User: The site on cold shock protein CspA from Alphaproteobacteria is a patch of exposed aromatic rings bordered by charged, polar loops. How can an antibody Fv cover the rings while satisfying that rim?

Target sequence: MSSKQGIVKWFNPKKGYGFIQQDDDPENDMFVHVSSLQKANISVLNEGDKVSYEVEEENGRKSAINIKQI

Starting Fv: VH: QVELVQSGAEVKKPGESLKISCKGSGYTFTRYWIGWVRQAPGKGLEWMGIINPHDGSKRYSPSFQGQVTISADKSISTAYLQWSSLKASDTAMYYCARTTEHYPFTGFAYWGQGTLVTVSS VL: DIALTQPASVSGSPGQSITISCTGTSSDVGDYNEVSWYQQHPGKAPKLMIYEDSKRPSGVSNRFSGSKSGNTASLTISGLQAEDEADYYCSSSYVLEFITVFGGGTKLTVL

Co-folded model of the target and the binder:
Amino acid sequence: MSSKQGIVKWFNPKKGYGFIQQDDDPENDMFVHVSSLQKANISVLNEGDKVSYEVEEENGRKSAINIKQI
Amino acid sequence: QVELVQSGAEVKKPGESLKISCKGSGYTFTRYWIGWVRQAPGKGLEWMGIINPHDGSKRYSPSFQGQVTISADKSISTAYLQWSSLKASDTAMYYCARTTEHYPFTGFAYWGQGTLVTVSS
Amino acid sequence: DIALTQPASVSGSPGQSITISCTGTSSDVGDYNEVSWYQQHPGKAPKLMIYEDSKRPSGVSNRFSGSKSGNTASLTISGLQAEDEADYYCSSSYVLEFITVFGGGTKLTVL
């Protein structure tokens, strides 16, 4: 499992999701759900935060997991 | 101008295969998701599925999983919907539509003109 | 499985306000769902009227407003006009699942 890095594009706590601009694929934003933040004990992500993450793929849906602010 | 142009109407027999197309122009094709929506004659709209042309990621409605194939060829800015074996119940208007934003759960802001598929003996 | 229930038809007179409801069959219609509304005239493709529960696309009259409370989304059309006569569909997009469902549609008649 290789860790990826990116920059939080935005996260909306009311909607419960946001997107990470991926360093290795800047044109394809990575979906992040609040449940993954909760599992990582992250209460908030802010635009511009640098993060590491892994990609989970489930039934054609990709999302960021194991998120860490760096 | 954002435009989605679909292939022309089809008249088919049960058991035949079919692949219909949706060509996007006036925007960067790979930055928006393309969905497919069915409308049987006199009936409502049904969401069939959606595809990200950038990487081919896709989701199907449970009602259509295994019944159709959604695909895209980003080199020619085109999305596809295909059947391996048509049924009479596949008779419907088929729309492609582009999302408002760069993610799959926004509303469909732009629609193709529709492709009428008629399947009859 | 999730179904969105709309009334089969609604009617109003020119100048009136009317509301079309869209109700989910489960608690999944809420903060983690995004609702859109579409207008469809006969023989035409649908047109997006509302997205993200309450946002209007550019070019859509402010007579159209959307709201969402609990399991019910609502489209309100104020100052009803003859050209508003059409079929109206809600959709709910399940953000975590990347799945969208349409409601059954509502025929609006302007009397």
């Amino acid at each position: 499992m290789s860790s990826k890095q990116g920059i939080v594009k935005w996260f909306n706590p009311k909607k419960g999701y946001g997107f990470i601009q991926q360093d290795d694929d800047p044109e394809n934003d990575m979906f992040v759900h609040v449940s993954s933040l909760q599992k990582a004990n992250i209460s908030v992500l802010n635009e511009g935060d640098k993060v590491s993450y892994e990609v989970e793929e489930e039934n054609g849906r990709k999302s960021a997991i194991n998120i860490k602010q760096i | 101008q954002v435009e989605l142009v679909q292939s022309g109407a089809e008249v088919k027999k049960p058991g035949e295969s079919l692949k219909i197309s949706c060509k996007g122009s006036g925007y960067t094709f790979t930055r928006y998701w393309i969905g497919w929506v069915r409308q049987a004659p006199g009936k409502g709209l049904e969401w069939m599925g959606i595809i990200n042309p950038h990487d081919g990621s896709k989701r199907y409605s449970p009602s259509f999983q295994g019944q159709v194939t959604i695909s895209a060829d980003k080199s020619i800015s085109t999305a596809y919907l295909q059947w391996s074996s048509l049924k009479a119940s596949d008779t419907a208007m088929y729309y492609c539509a582009r999302t408002t934003e760069h993610y799959p759960f926004t509303g469909f802001a732009y629609w193709g003109q529709g492709t009428l598929v008629t399947v009859s003996s | 499985d999730i179904a969105l229930t709309q009334p089969a038809s609604v009617s109003g007179s020119p100048g009136q306000s009317i509301t079309i409801s869209c109700t989910g069959t489960s608690s999944d219609v809420g903060d983690y769902n995004e609702v859109s509304w579409y207008q469809q005239h006969p023989g035409k493709a649908p047109k997006l009227m509302i997205y993200e529960d309450s946002k209007r696309p550019s070019g859509v009259s402010n007579r159209f407003s959307g709201s969402k409370s609990g399991n019910t989304a609502s489209l309100t059309i104020s100052g009803l006009q003859a050209e508003d006569e059409a079929d109206y569909y809600c959709s709910s997009s399940y953000v975590l699942e990347f799945i969208t469902v349409f409601g059954g549609g509502t025929k609006l008649t302007v009397l």

Expert: In the starting design, heavy CDR-H3 and light CDR-L3 cover the rings, while heavy CDR-H2 and light CDR-L1 meet the rim. Nothing here comes from an assay; structures and binding effects alike are predicted. Numbering runs sequentially along each chain, with no antibody scheme.

User: With the start as the incumbent, do heavy R31Y and D55E leave binding intact?

Expert: No, they severely impair predicted binding. Heavy Arg31 in CDR-H1 sits near the like charge of target Lys9, while heavy Asp55 in CDR-H2 hydrogen-bonds to target Asn28 and forms a salt bridge with Lys62. Glutamate may be too long for that arrangement, but the candidate has no reliable pose, and neither mutation is isolated.

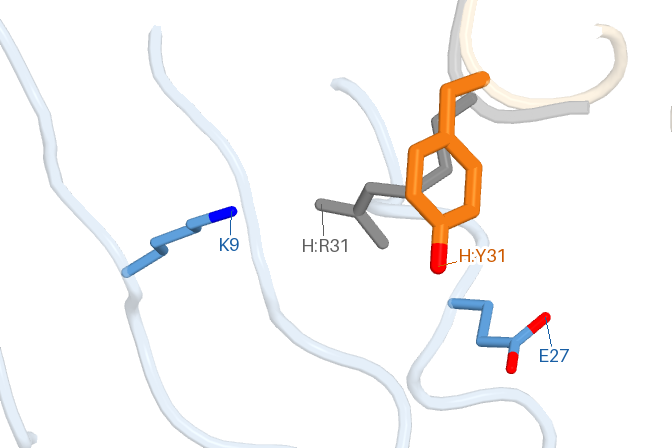
Heavy R31Y beside target Lys9 and Glu27, with the old side chain gray, the new one orange and target residues blue. The close-ups each come from a single predicted structure, whose polar contacts are dashed; the description keeps to bonds found in a majority of the models.

User: Tag the heavy R31K and S57N candidate: better, worse or tie.

Expert: Worse, by a large predicted margin. Lysine keeps the positive charge that lies near target Lys9, and asparagine enlarges heavy Ser57, a CDR-H2 residue that only grazes target Gly60 and Lys62. The complex becomes uncertain, and the old contacts don't explain why.

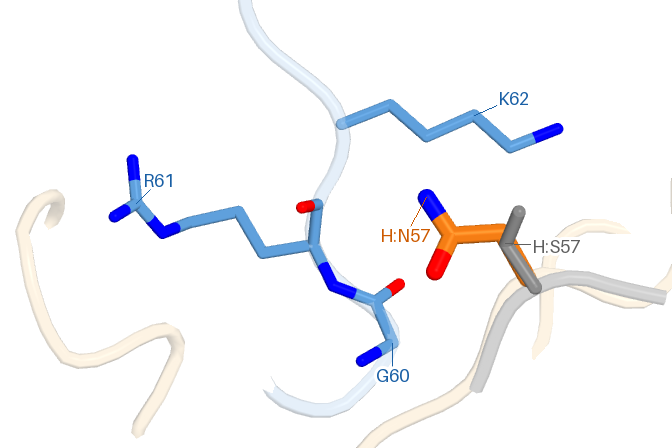
Heavy S57N, overlaid on the earlier pose, with target Gly60, Arg61 and Lys62.

User: Would heavy D55S disrupt binding?

Expert: Yes, modelled binding is badly disrupted, with no dependable pose. Serine is short and neutral, so it cannot form the salt bridge to target Lys62 and may not reach Asn28. This lone mutation suggests that heavy Asp55 is an anchor.

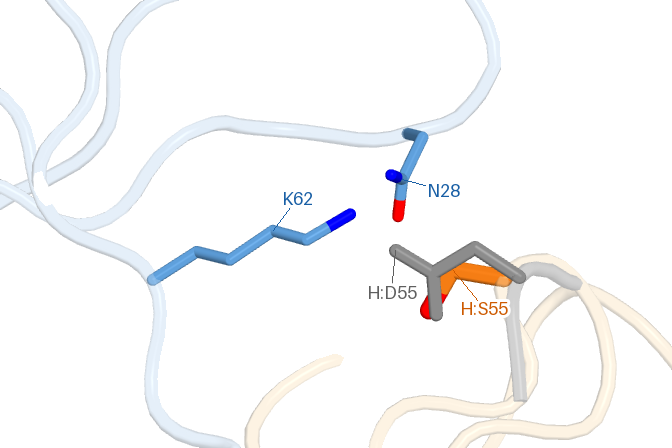
Heavy D55S, overlaid on the earlier pose, with target Asn28 and Lys62.

User: Should heavy S57R with light L96I go into affinity maturation?

Expert: No, the pair is predicted to undermine binding. Light Ile96 in CDR-L3 keeps leucine's packing against target His33 and its backbone hydrogen bond to Arg61. Heavy Arg57 finds no steady partner, and heavy Asn52 and His54 lose their hydrogen bonds to target Asn28 and Asp25. The arginine may unsettle CDR-H2, though its effect isn't isolated.

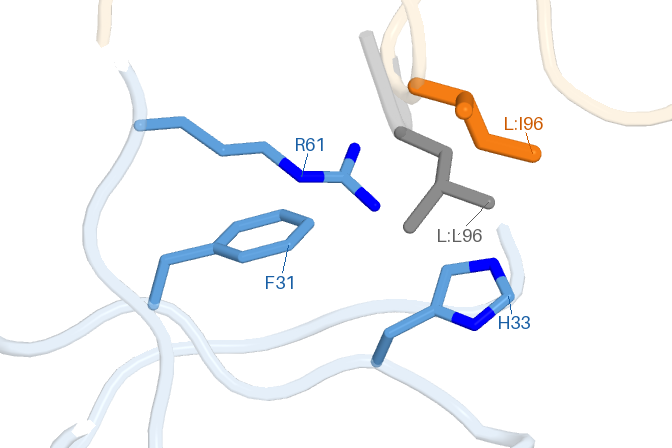
Light L96I with target Phe31, His33 and Arg61.

User: Is the heavy H102E and A109G candidate a better binder than the incumbent?

Expert: No, it is predicted to be far poorer and cannot be placed with confidence. Neither original CDR-H3 residue touches the target steadily, so contacts offer no explanation. Altered loop charge or flexibility might be responsible.

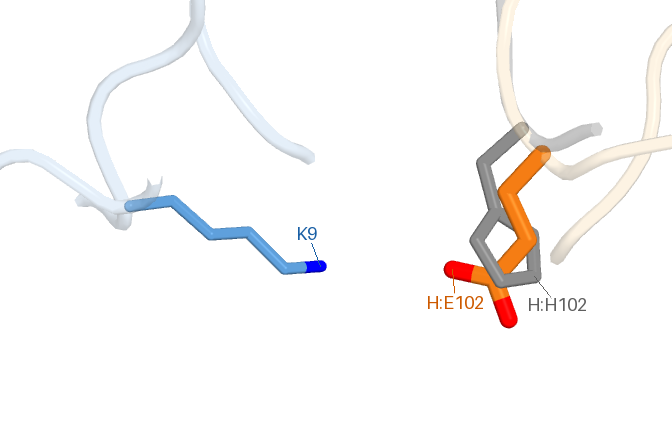
Heavy H102E, overlaid on the earlier pose, with target Lys9.

User: Do heavy D55Q and F105W leave binding intact?

Expert: No, computed binding falls sharply, and no trustworthy pose remains. Glutamine removes the charge that pairs with target Lys62. Heavy Phe105 in CDR-H3 rests against target Tyr17, Phe19 and Phe31, where tryptophan may be too bulky. Either mutation could account for the loss.

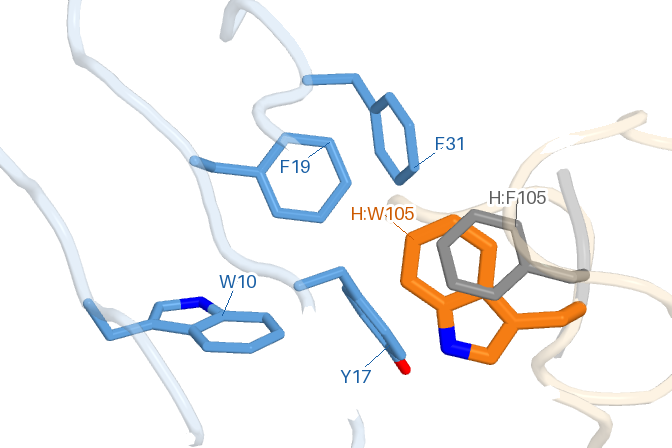
Heavy F105W, overlaid on the earlier pose, with target Trp10, Tyr17, Phe19 and Phe31.

User: Better, worse or tie for heavy N52E with H54K?

Expert: Much worse in the prediction. In CDR-H2, heavy Asn52 hydrogen-bonds to target Asn28, while heavy His54 hydrogen-bonds to target Asp25 and lies against both. Lysine could in principle pair with that aspartate, but no convincing pose emerges. Two long, charged side chains may fit this compact network poorly.

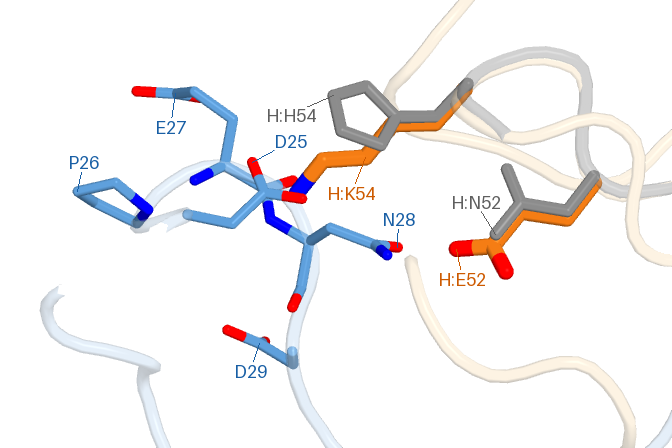
Heavy N52E and H54K, overlaid on the earlier pose, with target Asp25 through Asp29.

User: Would heavy S57L disrupt binding?

Expert: Yes, on this incumbent it is predicted to disrupt binding severely. Leucine puts hydrophobic bulk where serine just brushes target Gly60 and Lys62. With the candidate's placement uncertain, the cause is unclear.

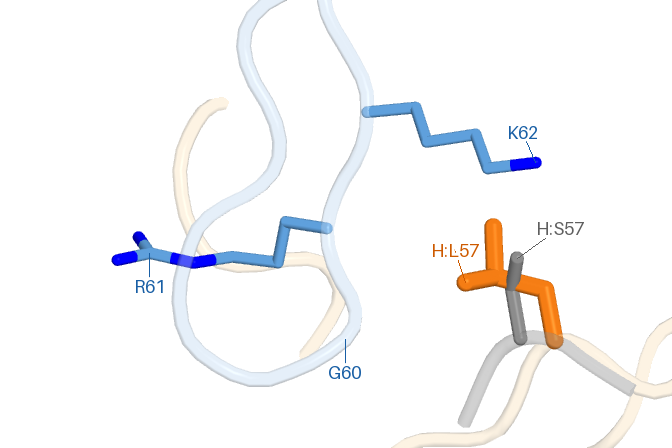
Heavy S57L with target Gly60, Arg61 and Lys62.

User: Should light F98I go into the maturation round?

Expert: No, it is expected to weaken binding. Light Phe98 in CDR-L3 lies against target Phe31 and Arg61, whereas isoleucine keeps only Arg61. Light Leu96 gains packing against that arginine, but heavy Phe105 also loses target Phe31. The flat ring seems to help cover the aromatic patch.

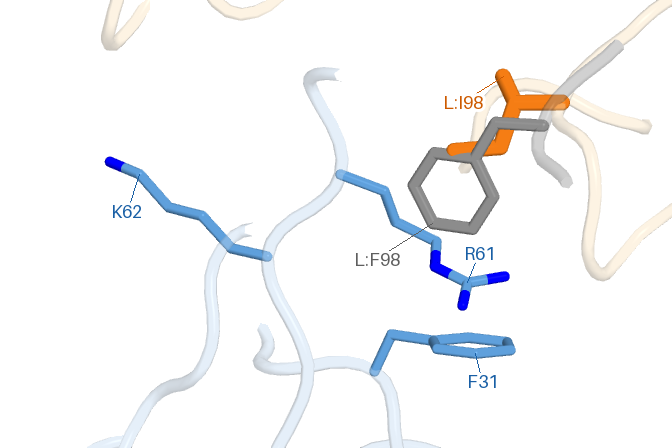
Light F98I with target Phe31, Arg61 and Lys62.

User: Does heavy N52D make a better binder than the incumbent?

Expert: No, a far poorer one by prediction, with no reliable pose. Aspartate has nearly the shape of asparagine, but is charged and lacks its side-chain hydrogen-bond donor. The link to target Asn28 probably favors a neutral amide, especially on an acidic target loop.

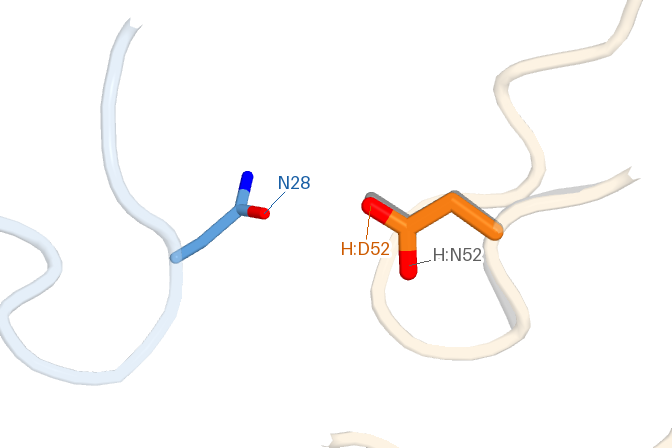
Heavy N52D, overlaid on the earlier pose, with target Asn28.

User: Do light Y32P and E97A leave binding intact?

Expert: No, they impair modelled binding. Light Tyr32 in CDR-L1 covers target Lys15, Gly16 and Val34, while proline only skims target Lys15 and Tyr17. Light position 97 in CDR-L3 grazes target Arg61 with either side chain. Heavy Arg59 gains contact with target Gly60, and heavy Tyr103 with target Asp29, but these don't compensate. Lost tyrosine packing is a plausible cause, though not an isolated one.

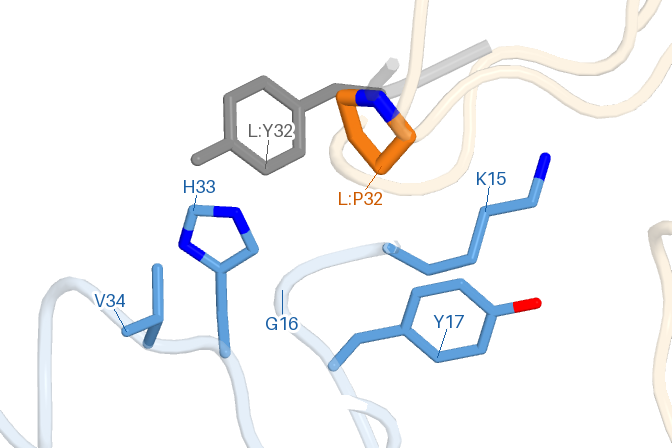
Light Y32P with target Lys15, Gly16, Tyr17 and Val34.

User: Tag heavy R59L with F105I: better, worse or tie.

Expert: Worse, as modelled. Heavy Arg59 in CDR-H2 lies along target Asn59 and hydrogen-bonds to its backbone; a leucine side chain cannot make that bond and meets target Gly60 instead. Heavy Ile105 keeps target Tyr17 and Phe19 but no longer reaches Phe31. Either loss, or both, could explain the decline.

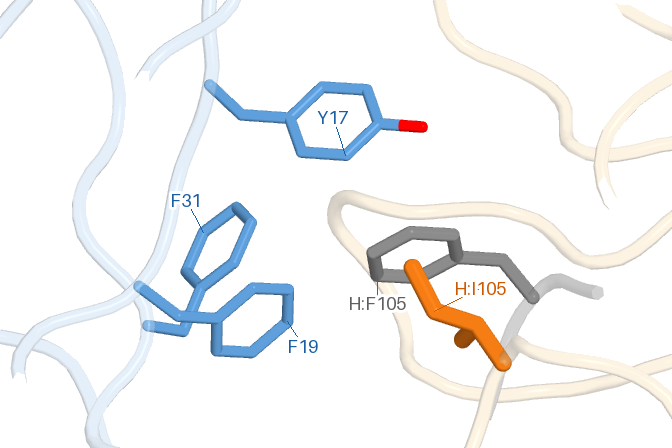
Heavy F105I with target Tyr17, Phe19 and Phe31.

User: Would light G30D disrupt binding?

Expert: No, it enhances predicted binding, and this candidate becomes the incumbent. Light Gly30 in CDR-L1 makes no lasting contact with the target, and aspartate only just reaches target His33. Elsewhere, heavy Tyr103 gains packing against target Tyr17, while heavy Phe105 loses target Phe19. The benefit may come indirectly, through loop shape or charge; the contacts don't settle it.

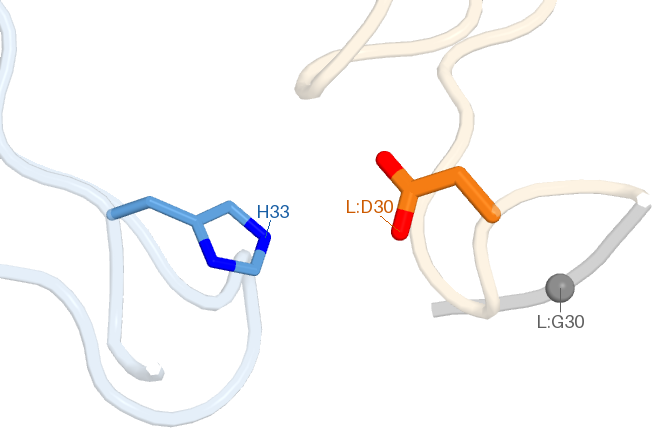
Light G30D with target His33, the old binder overlaid on the new pose.

User: On this incumbent, should light F98I go into affinity maturation?

Expert: No, the predicted loss of binding is now large. Isoleucine again keeps target Arg61 and gives up Phe31. The hydrogen bonds from heavy Arg59 to target Asn59 and from light Leu96 to target Arg61 also go, as does heavy Tyr103's contact with target Tyr17. Two backgrounds now favor phenylalanine here.

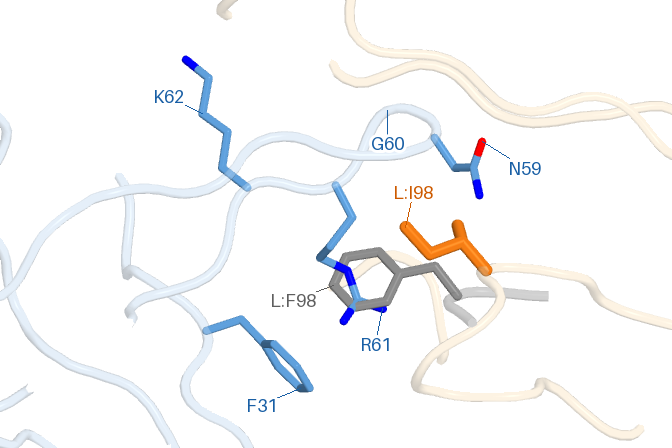
Light F98I with target Phe31 and Asn59 through Lys62.

User: Is the heavy S57L and K58T candidate a better binder than the incumbent?

Expert: Yes, it is predicted to be the better binder, and both mutations are carried forward. Heavy Leu57 settles against target Glu57, Gly60 and Lys62, a loop that serine hardly reaches. Next door, heavy Lys58 grazes target Asn59 and Gly60, and threonine only Gly60. Heavy Arg59 adds packing against target Gly60 and Arg61, although light Leu96 loses its backbone hydrogen bond. Since S57L alone fares so badly on the starting design, leucine's fit probably depends on heavy Thr58, light Asp30 or both.

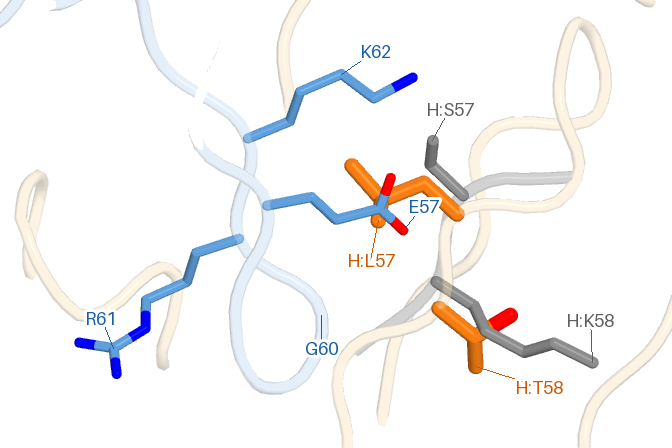
Heavy S57L and K58T with target Glu57, Gly60, Arg61 and Lys62.

User: Do heavy Y103H and A109G leave binding intact?

Expert: Yes, and computed binding improves, making this the new incumbent. In CDR-H3, heavy Tyr103 lies against target Trp10, Tyr17 and Phe19, and the smaller histidine ring keeps the latter two. Heavy position 109 has no regular target partner either way. Heavy Arg31 gains packing against target Glu27, and light Tyr32 against target His33, so the Fv may sit a little more snugly. A109G also appears in the much poorer candidate with H102E, and neither mutation here can take the credit alone.

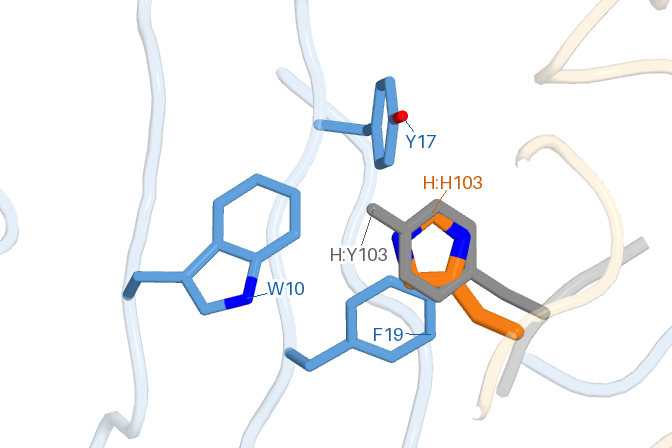
Heavy Y103H with target Trp10, Tyr17 and Phe19.

User: Better, worse or tie for heavy L57W with F105P?

Expert: Far worse by prediction, with no dependable placement. Tryptophan may overfill the space that leucine occupies against target Glu57, Gly60 and Lys62. Proline removes the aromatic ring that meets target Tyr17 and Phe31, and constrains the CDR-H3 backbone. The two effects cannot be separated, and the incumbent stays.

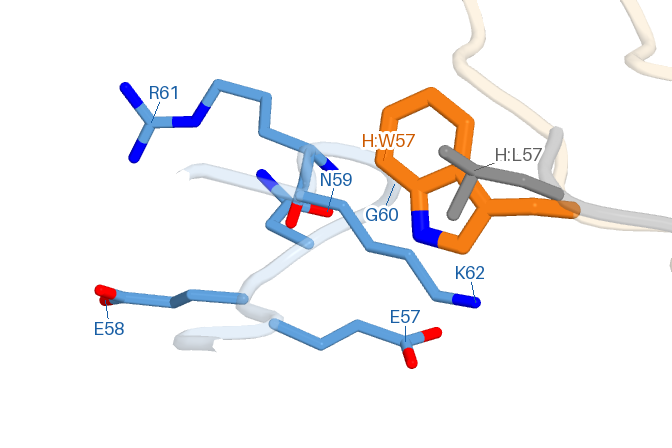
Heavy L57W, overlaid on the earlier pose, with target Glu57 through Lys62.

User: Which design is best overall?

Expert: The one carrying light G30D with heavy S57L, K58T, Y103H and A109G. It is predicted to bind far better than the start, and its interface is modelled with confidence.

Final Fv: VH: QVELVQSGAEVKKPGESLKISCKGSGYTFTRYWIGWVRQAPGKGLEWMGIINPHDGLTRYSPSFQGQVTISADKSISTAYLQWSSLKASDTAMYYCARTTEHHPFTGFGYWGQGTLVTVSS VL: DIALTQPASVSGSPGQSITISCTGTSSDVDDYNEVSWYQQHPGKAPKLMIYEDSKRPSGVSNRFSGSKSGNTASLTISGLQAEDEADYYCSSSYVLEFITVFGGGTKLTVL

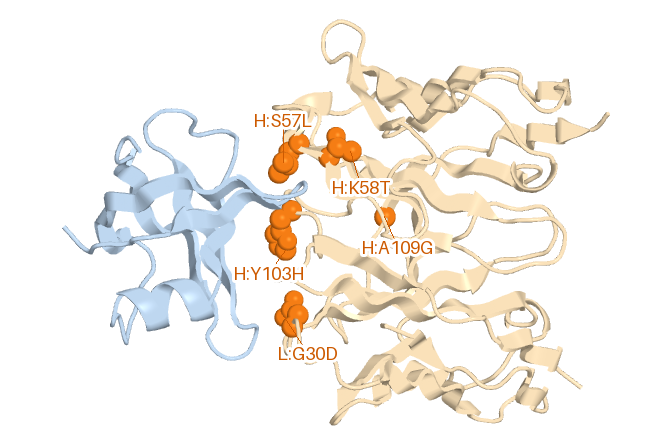
The whole final complex, with the target pale blue, the binder pale orange and side chains that differ from the start as orange spheres.

User: So what does this target want from a binder?

Expert: Over the aromatic patch, the predictions favor rings: phenylalanine at light 98 and heavy 105 against target Phe31, and histidine or tyrosine at heavy 103 against target Tyr17 and Phe19.

At the rim, they favor precise polar partners. Single mutations support a neutral amide at heavy 52 for target Asn28 and aspartate at heavy 55 for target Lys62. The best design also keeps the hydrogen bonds of heavy His54 and Arg59 and the broad packing of light Tyr32. Acids meet the target's basic residues, with light Glu34 and Glu52 pairing with target Lys15, and light Glu97 with target Arg61. Aspartate is favored at light 30 despite little direct contact, and leucine at heavy 57 is favored only in designs that also carry heavy Thr58 and light Asp30.

The predictions argue against putting an acid at heavy 52, replacing heavy Asp55 or trading the ring at light 98 for isoleucine. Tryptophan, isoleucine and proline at heavy 105 also look unfavorable, though each comes paired with another mutation.